The target is a PemK/MazF family toxin of a type II toxin-antitoxin system, from the Parcubacteria group: MKKEFDAWNSQKKNLGDSGKKAYAYPREVWWCALGVNVGAEVDGKNENFERPVLVVRVYNKETMLVLPITSKEKLDGFHYEIQIQAKNSKTEEEYTKPVWIKLTQARVISNNRLLRKVDTVNQSEFDRVVEAFRIYT

The starting design, a 72-residue minibinder, is the first parent: DEDDWDDDDAYEFLQMLFAMAKVMAKNGVSEEDFQKFLKFMMKLFKEGGEDIDEIMKELYKFFIELLEKAKQ

A model of the two together, with the target as the first chain:
């Protein structure tokens, strides 16, 4: 599938020009504008180039290490299953769903890419994710 | 569930394979054992063929076994 680099470039300019800053903390799940990236790198989805991420570490207020998330079930240990609180966009009802953390796709991002917070993973579940991630560090 | 949560990344398998190879090299997995891993991967694709999720599950198990062996 041909990647939409030009459309992403336009959105990237808007993100860079924004004066509004979001600040995330470890264990938080956020929708992020990951954009269109090179080759096997994980892209954002839909027309807004979005994908949820788990914040693993904040290096300073403006940069952080994240792990991308997929809702497609994975059976291997390259992914780690967690439960998150999501909200139905039509009814606004909250519900719990499983998602899978991509342990091999860690990325450092700017807080300018943060769009909206989804959930905060509890400490014990987060600690298990970080332990599973350690093999790839 | 929302479709925008789905994952359609076409090249994720290659990225995971490269990540495994890097980890095995860093942890001292022998060339002989790495070749056994590659042969096992080829066998899984030939015999299991089209169930990528099951193939990745089995590859991960062998990957962990090789890392544990290299620690000894």
């Amino acid at each position: 599938m041909k990647k939409e680099f030009d459309a992403w470039n336009s959105q990237k300019k808007n993100l860079g020009d924004s004066g509004k800053k979001a600040y995330a903390y470890p264990r938080e799940v956020w929708w992020c504008a990951l954009g269109v990236n090179v080759g096997a790198e994980v892209d954002g989805k839909n027309e807004n180039f979005e994908r949820p991420v788990l914040v693993v570490r904040v290096y300073n207020k403006e940069t952080m290490l994240v792990l991308p998330i997929t809702s497609k079930e994975k059976l291997d240990g390259f992914h780690y299953e967690i439960q998150i609180q999501a909200k139905n966009s039509k009814t606004e009802e909250e519900y719990t769903k499983p998602v899978w953390i991509k342990l091999t796709q860690a990325r450092v991002i700017s807080n300018n890419r943060l769009l909206r917070k989804v959930d905060t993973v509890n400490q014990s579940e987060f600690d298990r994710v970080v332990e599973a991630f350690r093999i790839y560090t | 569930d929302e479709d925008d949560w789905d994952d359609d990344d076409a090249y994720e398998f290659l990225q995971m394979l490269f990540a495994m190879a890097k980890v095995m090299a860093k942890n001292g997995v022998s060339e002989e054992d790495f070749q056994k891993f590659l042969k096992f991967m080829m066998k899984l694709f030939k015999e299991g063929g089209e169930d990528i999720d099951e193939i990745m599950k089995e590859l991960y198990k062998f990957f962990i076994e090789l890392l544990e062996k290299a620690k000894q």

The site spans target loop residues around Ala40, Lys72 to Phe78 and Thr104, strand residues including Arg51, His79 and Lys102, and helical Ile135 and Tyr136. All structures and binding effects here, however plausible, are computed predictions rather than measurements. Mutations are always in the binder, and the parent is the best design so far.

Is Asp4Glu + Tyr11Trp + Gln15Met + Ala19Met likely to strengthen binding? No, it probably weakens it. Position 4 lies in the opening loop and the others in helix 1. Neither design docks convincingly, so contacts cannot explain the decline.

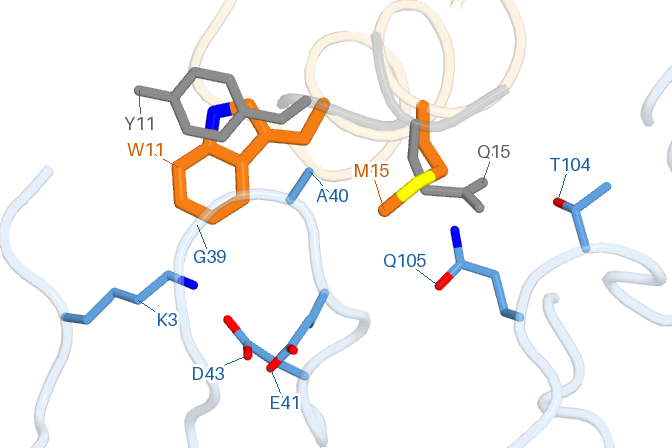
Gln15Met and Tyr11Trp with target Ala40, Asp43 and Gln105, showing old side chains in gray, new ones in orange and target residues in blue. In every panel, a dashed line is a polar contact in that particular model; a bond that most other predictions lack is treated as absent in the text.

Suppose Asp8Glu + Tyr11Glu + Glu12Asp were present. Would this be a poorer binder? No, it is predicted to be about as good as before. These helix 1 changes resize two acids and add a third, but the binder still has no reliable placement, and the parent stays.

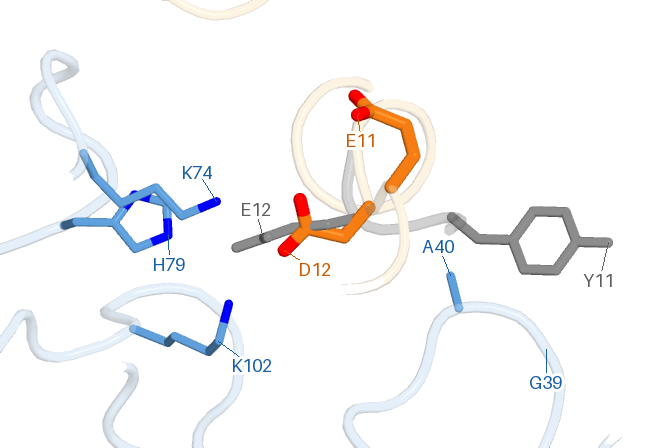
Glu12Asp and Tyr11Glu with target Lys74, His79 and Lys102.

Can the Tyr11Glu + Met20Ser + Tyr60His variant out-bind the parent? Yes, by a wide predicted margin, and it becomes the parent. A well-defined complex appears. In helix 3, His60 hydrogen-bonds to the target's Gly77 backbone and rests against Gly77 and Phe78. In helix 1, Ser20 grazes target Phe78, while Glu11 sits near the like-charged target Asp43. His60 looks the most useful, but no variant isolates it.

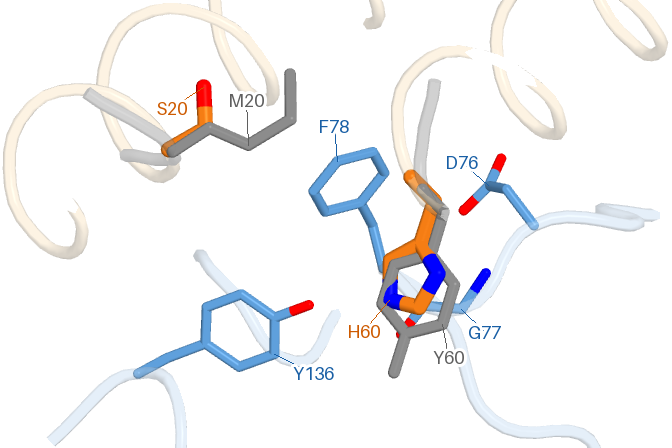
Tyr60His and Met20Ser with target Gly77, Phe78 and Tyr136.

Does Asp6Thr + Ser20Met + Lys26Ser + His60Trp loosen the binder's hold? Yes, the predicted hold is greatly reduced. Trp60 trades the Gly77 hydrogen bond for one to target Tyr136, and short Ser26 loses lysine's bond to the target's Thr137 backbone. Thr6 keeps its loop contacts, Met20 leans on target Phe78 and binder Gln15 gains hydrogen bonds, but these apparently cannot compensate.

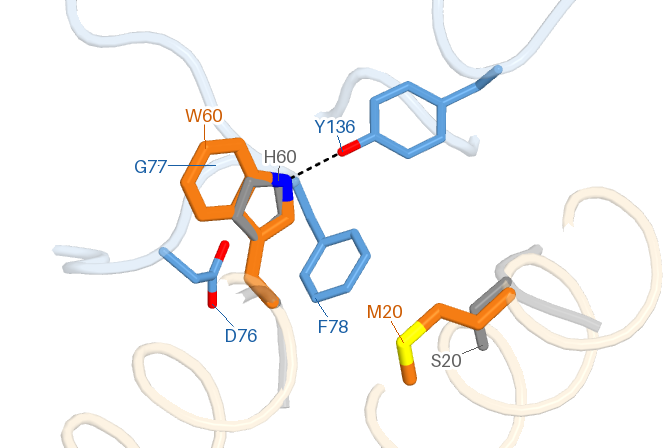
His60Trp and Ser20Met with target Gly77, Phe78 and Tyr136.

Would one expect Glu2Asp + Glu12Gln + Lys26Tyr + Ile64Met to bind less well than the parent? Yes, much weaker binding is expected, with no dependable pose. The parent's Glu12 forms salt bridges with target Lys74 and Lys102, which neutral glutamine cannot do. Lys26 is also replaced, whereas positions 2 and 64 only brush the target.

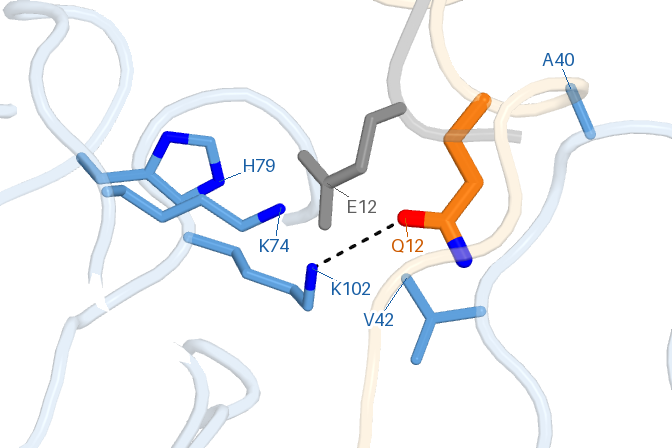
Glu12Gln with target Lys74, His79 and Lys102.

Is Glu2Lys + Asp6Ala + Met56Arg + Lys57Leu likely to improve binding? No, it probably weakens it severely, and the docking becomes uncertain. In the parent's helix 3, Met56 lies against target Asp76 and Phe78, and Lys57 against Leu75 and Asp76. Charged arginine may suit the Phe78 surface poorly, though the other mutations could contribute.

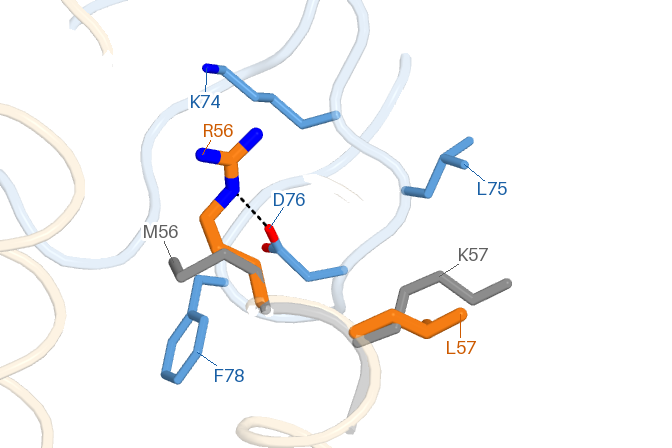
Met56Arg and Lys57Leu with target Leu75, Asp76 and Phe78.

Suppose the binder carried Met16Ile + Val23Gln + Lys26His + His60Gln. Would it bind more poorly? Yes, far more poorly in the prediction, without a settled pose. Both Lys26 and His60, with their bonds to the target backbone, are replaced. Polar glutamine displaces Val23 from hydrophobic target Ile135 and Tyr136, and Met16, a partner of Phe78, changes shape. Any of these could matter.

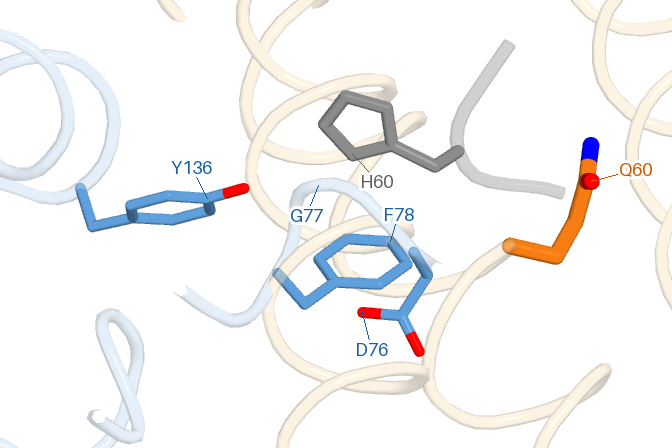
His60Gln laid onto the parent's pose, with target Gly77 and Phe78.

Can Asp7Glu + Phe62Leu out-bind the parent? No, it is predicted to fall far short. Loop residue Asp7 forms salt bridges with target Arg51 and Lys102, but the longer Glu7 makes no lasting contact despite its equal charge. Neither residue at 62 steadily touches the target, so any effect there is presumably indirect, perhaps through helix packing.

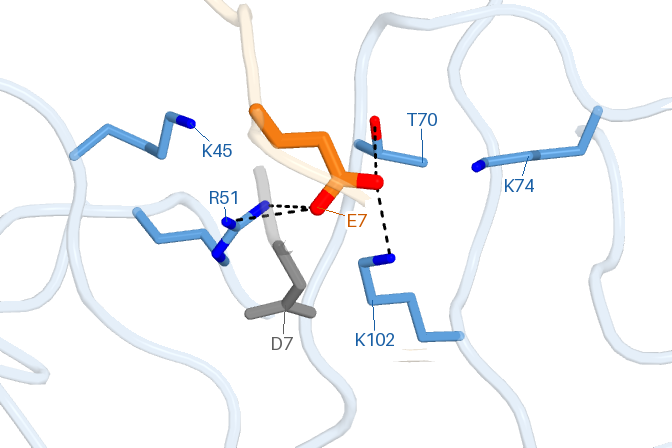
Asp7Glu with target Arg51 and Lys102, the parent laid onto the variant's pose.

Does Asp3Glu + Asp7Arg + Phe63Arg + Leu67Ile reduce the binder's grip? Yes, the modelled grip is far weaker, and no clear pose remains. Arg7 puts a positive charge where aspartate paired with target Arg51 and Lys102. Arg63 replaces a helix 3 ring nestled against target Phe78, Ile135 and Tyr136. Both seem more disruptive than the two conservative changes.

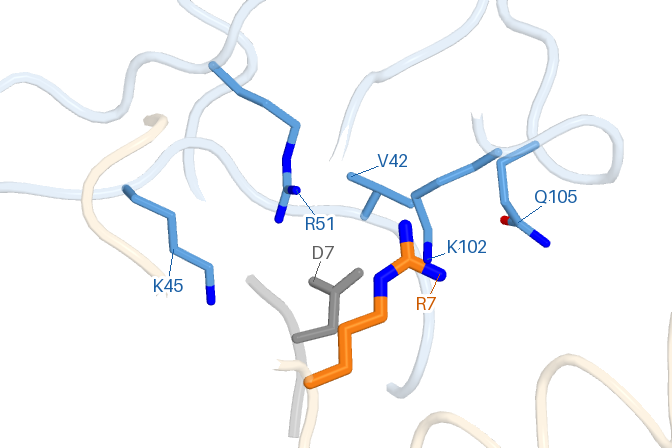
Asp7Arg laid onto the parent's pose, with target Arg51 and Lys102.

Would the Glu12Asp + Met16Ala variant be expected to bind less well than the parent? No, better binding is predicted, and this variant becomes the parent. Asp12 keeps the salt bridges to target Lys74 and Lys102 and swaps a hydrogen bond with His79 for one with Gln105. Ala16 still touches target Phe78, and binder Ala19 now meets Tyr136, although binder Asp7 loses its bridge to Arg51. The shorter side chains may let helix 1 sit closer.

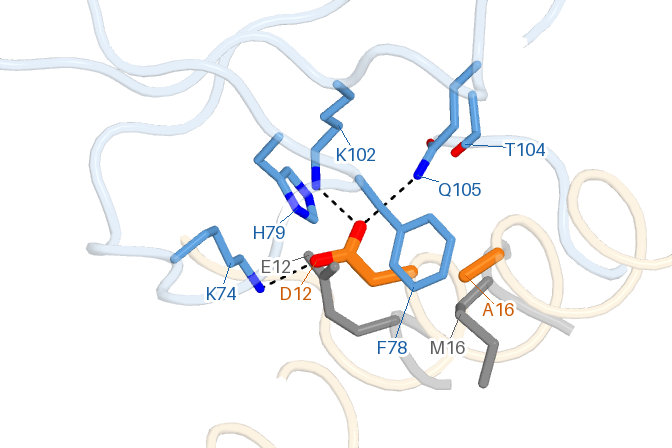
Glu12Asp and Met16Ala with target Lys74, Phe78, Lys102 and Gln105.

Is Asp1Arg + Asp8Trp + Val23Thr likely to tighten binding? No, it probably weakens it. Trp8 leans on target Lys74 but forfeits aspartate's salt bridges with Arg51 and Lys102, plausibly a poor trade on so positive a surface. Thr23 gains a hydrogen bond to the target's Ile135 backbone but loses contact with Tyr136. Position 1 has no stable contact either way.

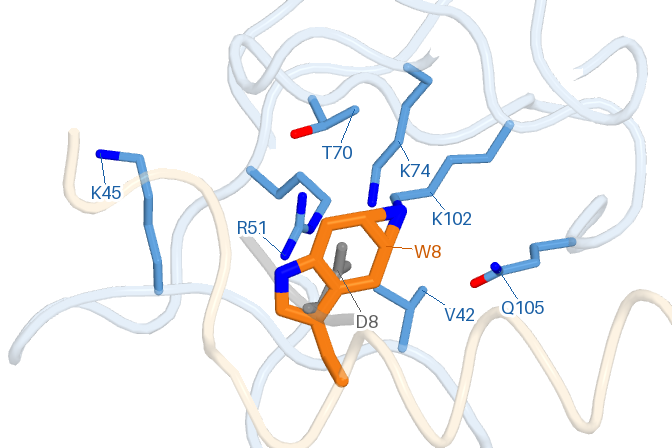
Asp8Trp with target Arg51, Lys74 and Lys102.

Suppose Glu2Lys + Trp5Met + Met56Leu + Lys57Ile were introduced. Would the binder be poorer? No, it is predicted to be better, and it becomes the parent. Leu56 keeps the contacts with target Asp76 and Phe78, while Ile57 adds Asp76 to its Leu75 contact. Nearby, binder Asp53 gains salt bridges to target Lys72 and Lys74. In the loop, Lys2 stays free and Met5 gives up tryptophan's packing, so the gain may come from helix 3.

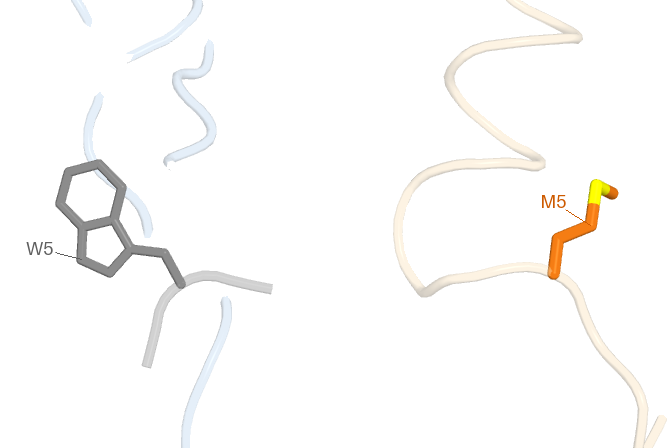
Trp5Met with the parent laid onto the variant's pose and no target residue close enough to draw.

Can Asp6Leu + Asp12Ser + Leu59Glu + His60Asn outdo the parent? No, it is predicted to fall far short, with no trustworthy pose. Ser12 lacks the charge to pair with target Lys74 and Lys102, and Asn60 lacks the ring that lies against Gly77 and Phe78. Glu59 also puts a charge at the edge of Phe78, while Asp6 has no steady contact to lose.

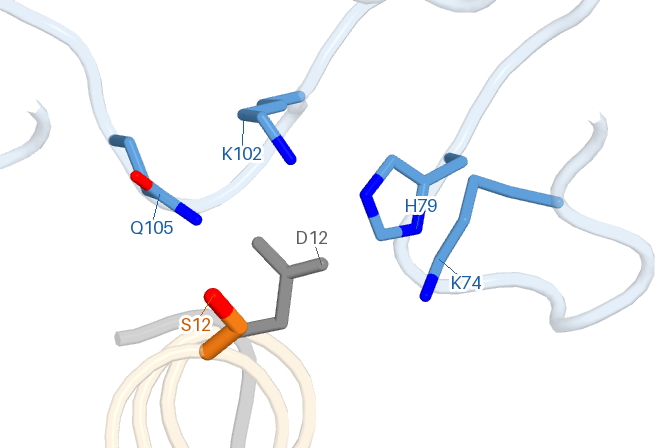
Asp12Ser laid onto the parent's pose, with target Lys74 and Lys102.

Does Ala16Ser + His60Pro + Leu67Pro weaken the binder's hold? Yes, the computed hold drops sharply, and the placement becomes uncertain. Proline cannot donate His60's hydrogen bond to target Gly77, and two prolines probably distort helix 3. Ser16 also adds polarity against target Phe78.

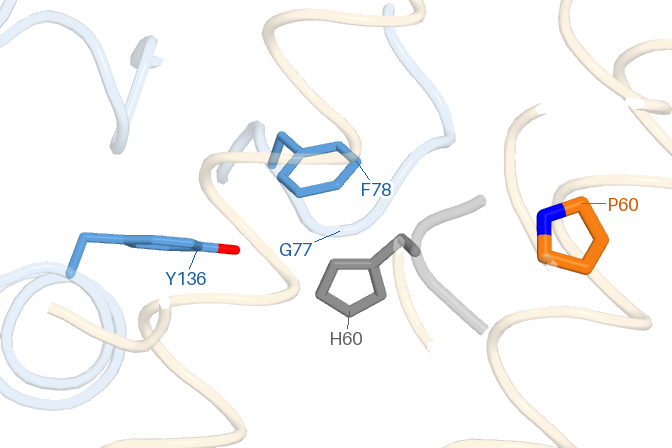
His60Pro laid onto the parent's pose, with target Gly77 and Phe78.

Would one expect Leu14Val + Ala19Pro + Lys26Arg + Asp53Glu to bind less well? Yes, far weaker binding is expected, again without a defined pose. Pro19 may kink helix 1 where alanine meets target Thr104 and Tyr136. The milder changes also alter contact residues: Leu14 at target Ala40, Lys26 at Thr137, and Asp53 at Lys72 and Lys74.

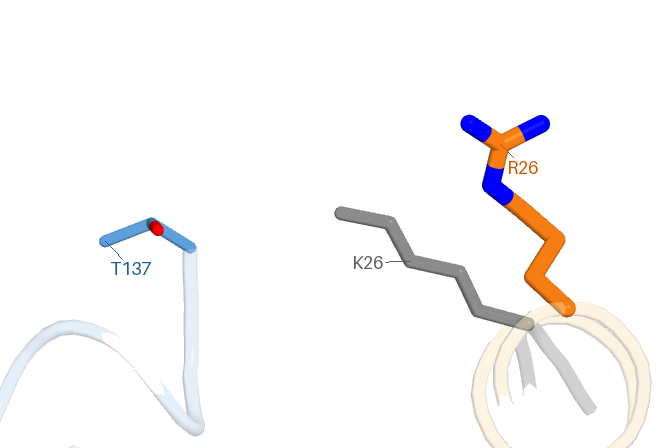
Lys26Arg laid onto the parent's pose, with target Thr137.

Is Val23Ile + Leu56Ile + Ile57Val likely to strengthen binding? No, it probably weakens it. Positions 56 and 57 keep their partners, but Ile23 loses target Ile135. Binder Ala19 parts from Tyr136 and binder Asp12 loses its bond to Gln105, although His60 gains one to Tyr136. Even these small changes of shape may shift the fit of helix 1.

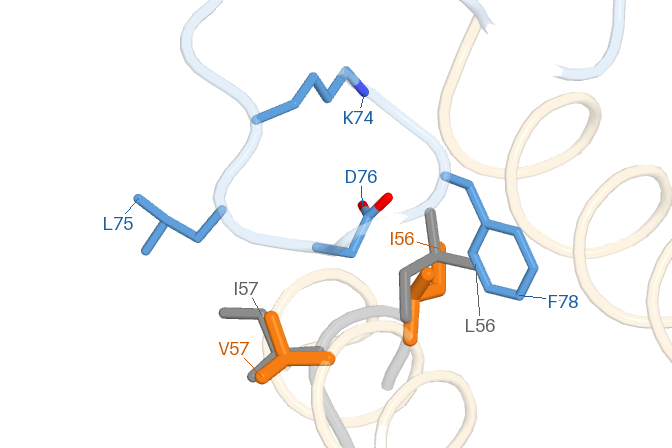
Leu56Ile and Ile57Val with target Leu75, Asp76 and Phe78.

The best design, predicted to bind far better than the start, carries Tyr11Glu + Met20Ser + Tyr60His, then Glu12Asp + Met16Ala, then Glu2Lys + Trp5Met + Met56Leu + Lys57Ile: DKDDMDDDDAEDFLQALFASAKVMAKNGVSEEDFQKFLKFMMKLFKEGGEDIDEILIELHKFFIELLEKAKQ

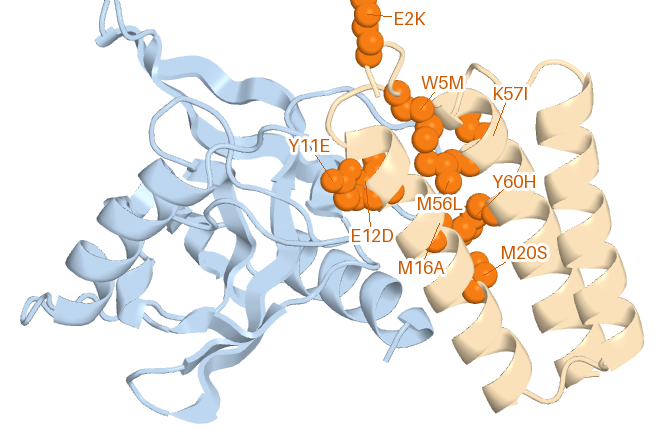
The final complex, with the target pale blue, the binder pale orange and side chains that differ from the start as orange spheres.

The predictions favor a binder that engages this target through helices 1 and 3, though the mutations came in groups and individual roles are inferred. Acids at binder positions 8, 9, 12 and 53 meet the target's positive patch of Lys45, Arg51, Lys72, Lys74 and Lys102. The hydrophobic surface of target Leu75, Phe78, Ile135 and Tyr136 suits small Ala16 and Ala19, compact Val23, aliphatic Leu56 and Ile57, and aromatic Phe63. Binder Gln15, Lys26 and His60 hydrogen-bond to the target backbone at Ala40, Thr137 and Gly77, respectively.

The same predictions argue against removing the acids at 8 and 12, placing charged or polar groups at the hydrophobic contacts, putting proline in the helices, and replacing Lys26 or His60. Even conservative swaps deserve caution, since keeping a side chain's charge or hydrophobicity does not guarantee keeping its contacts.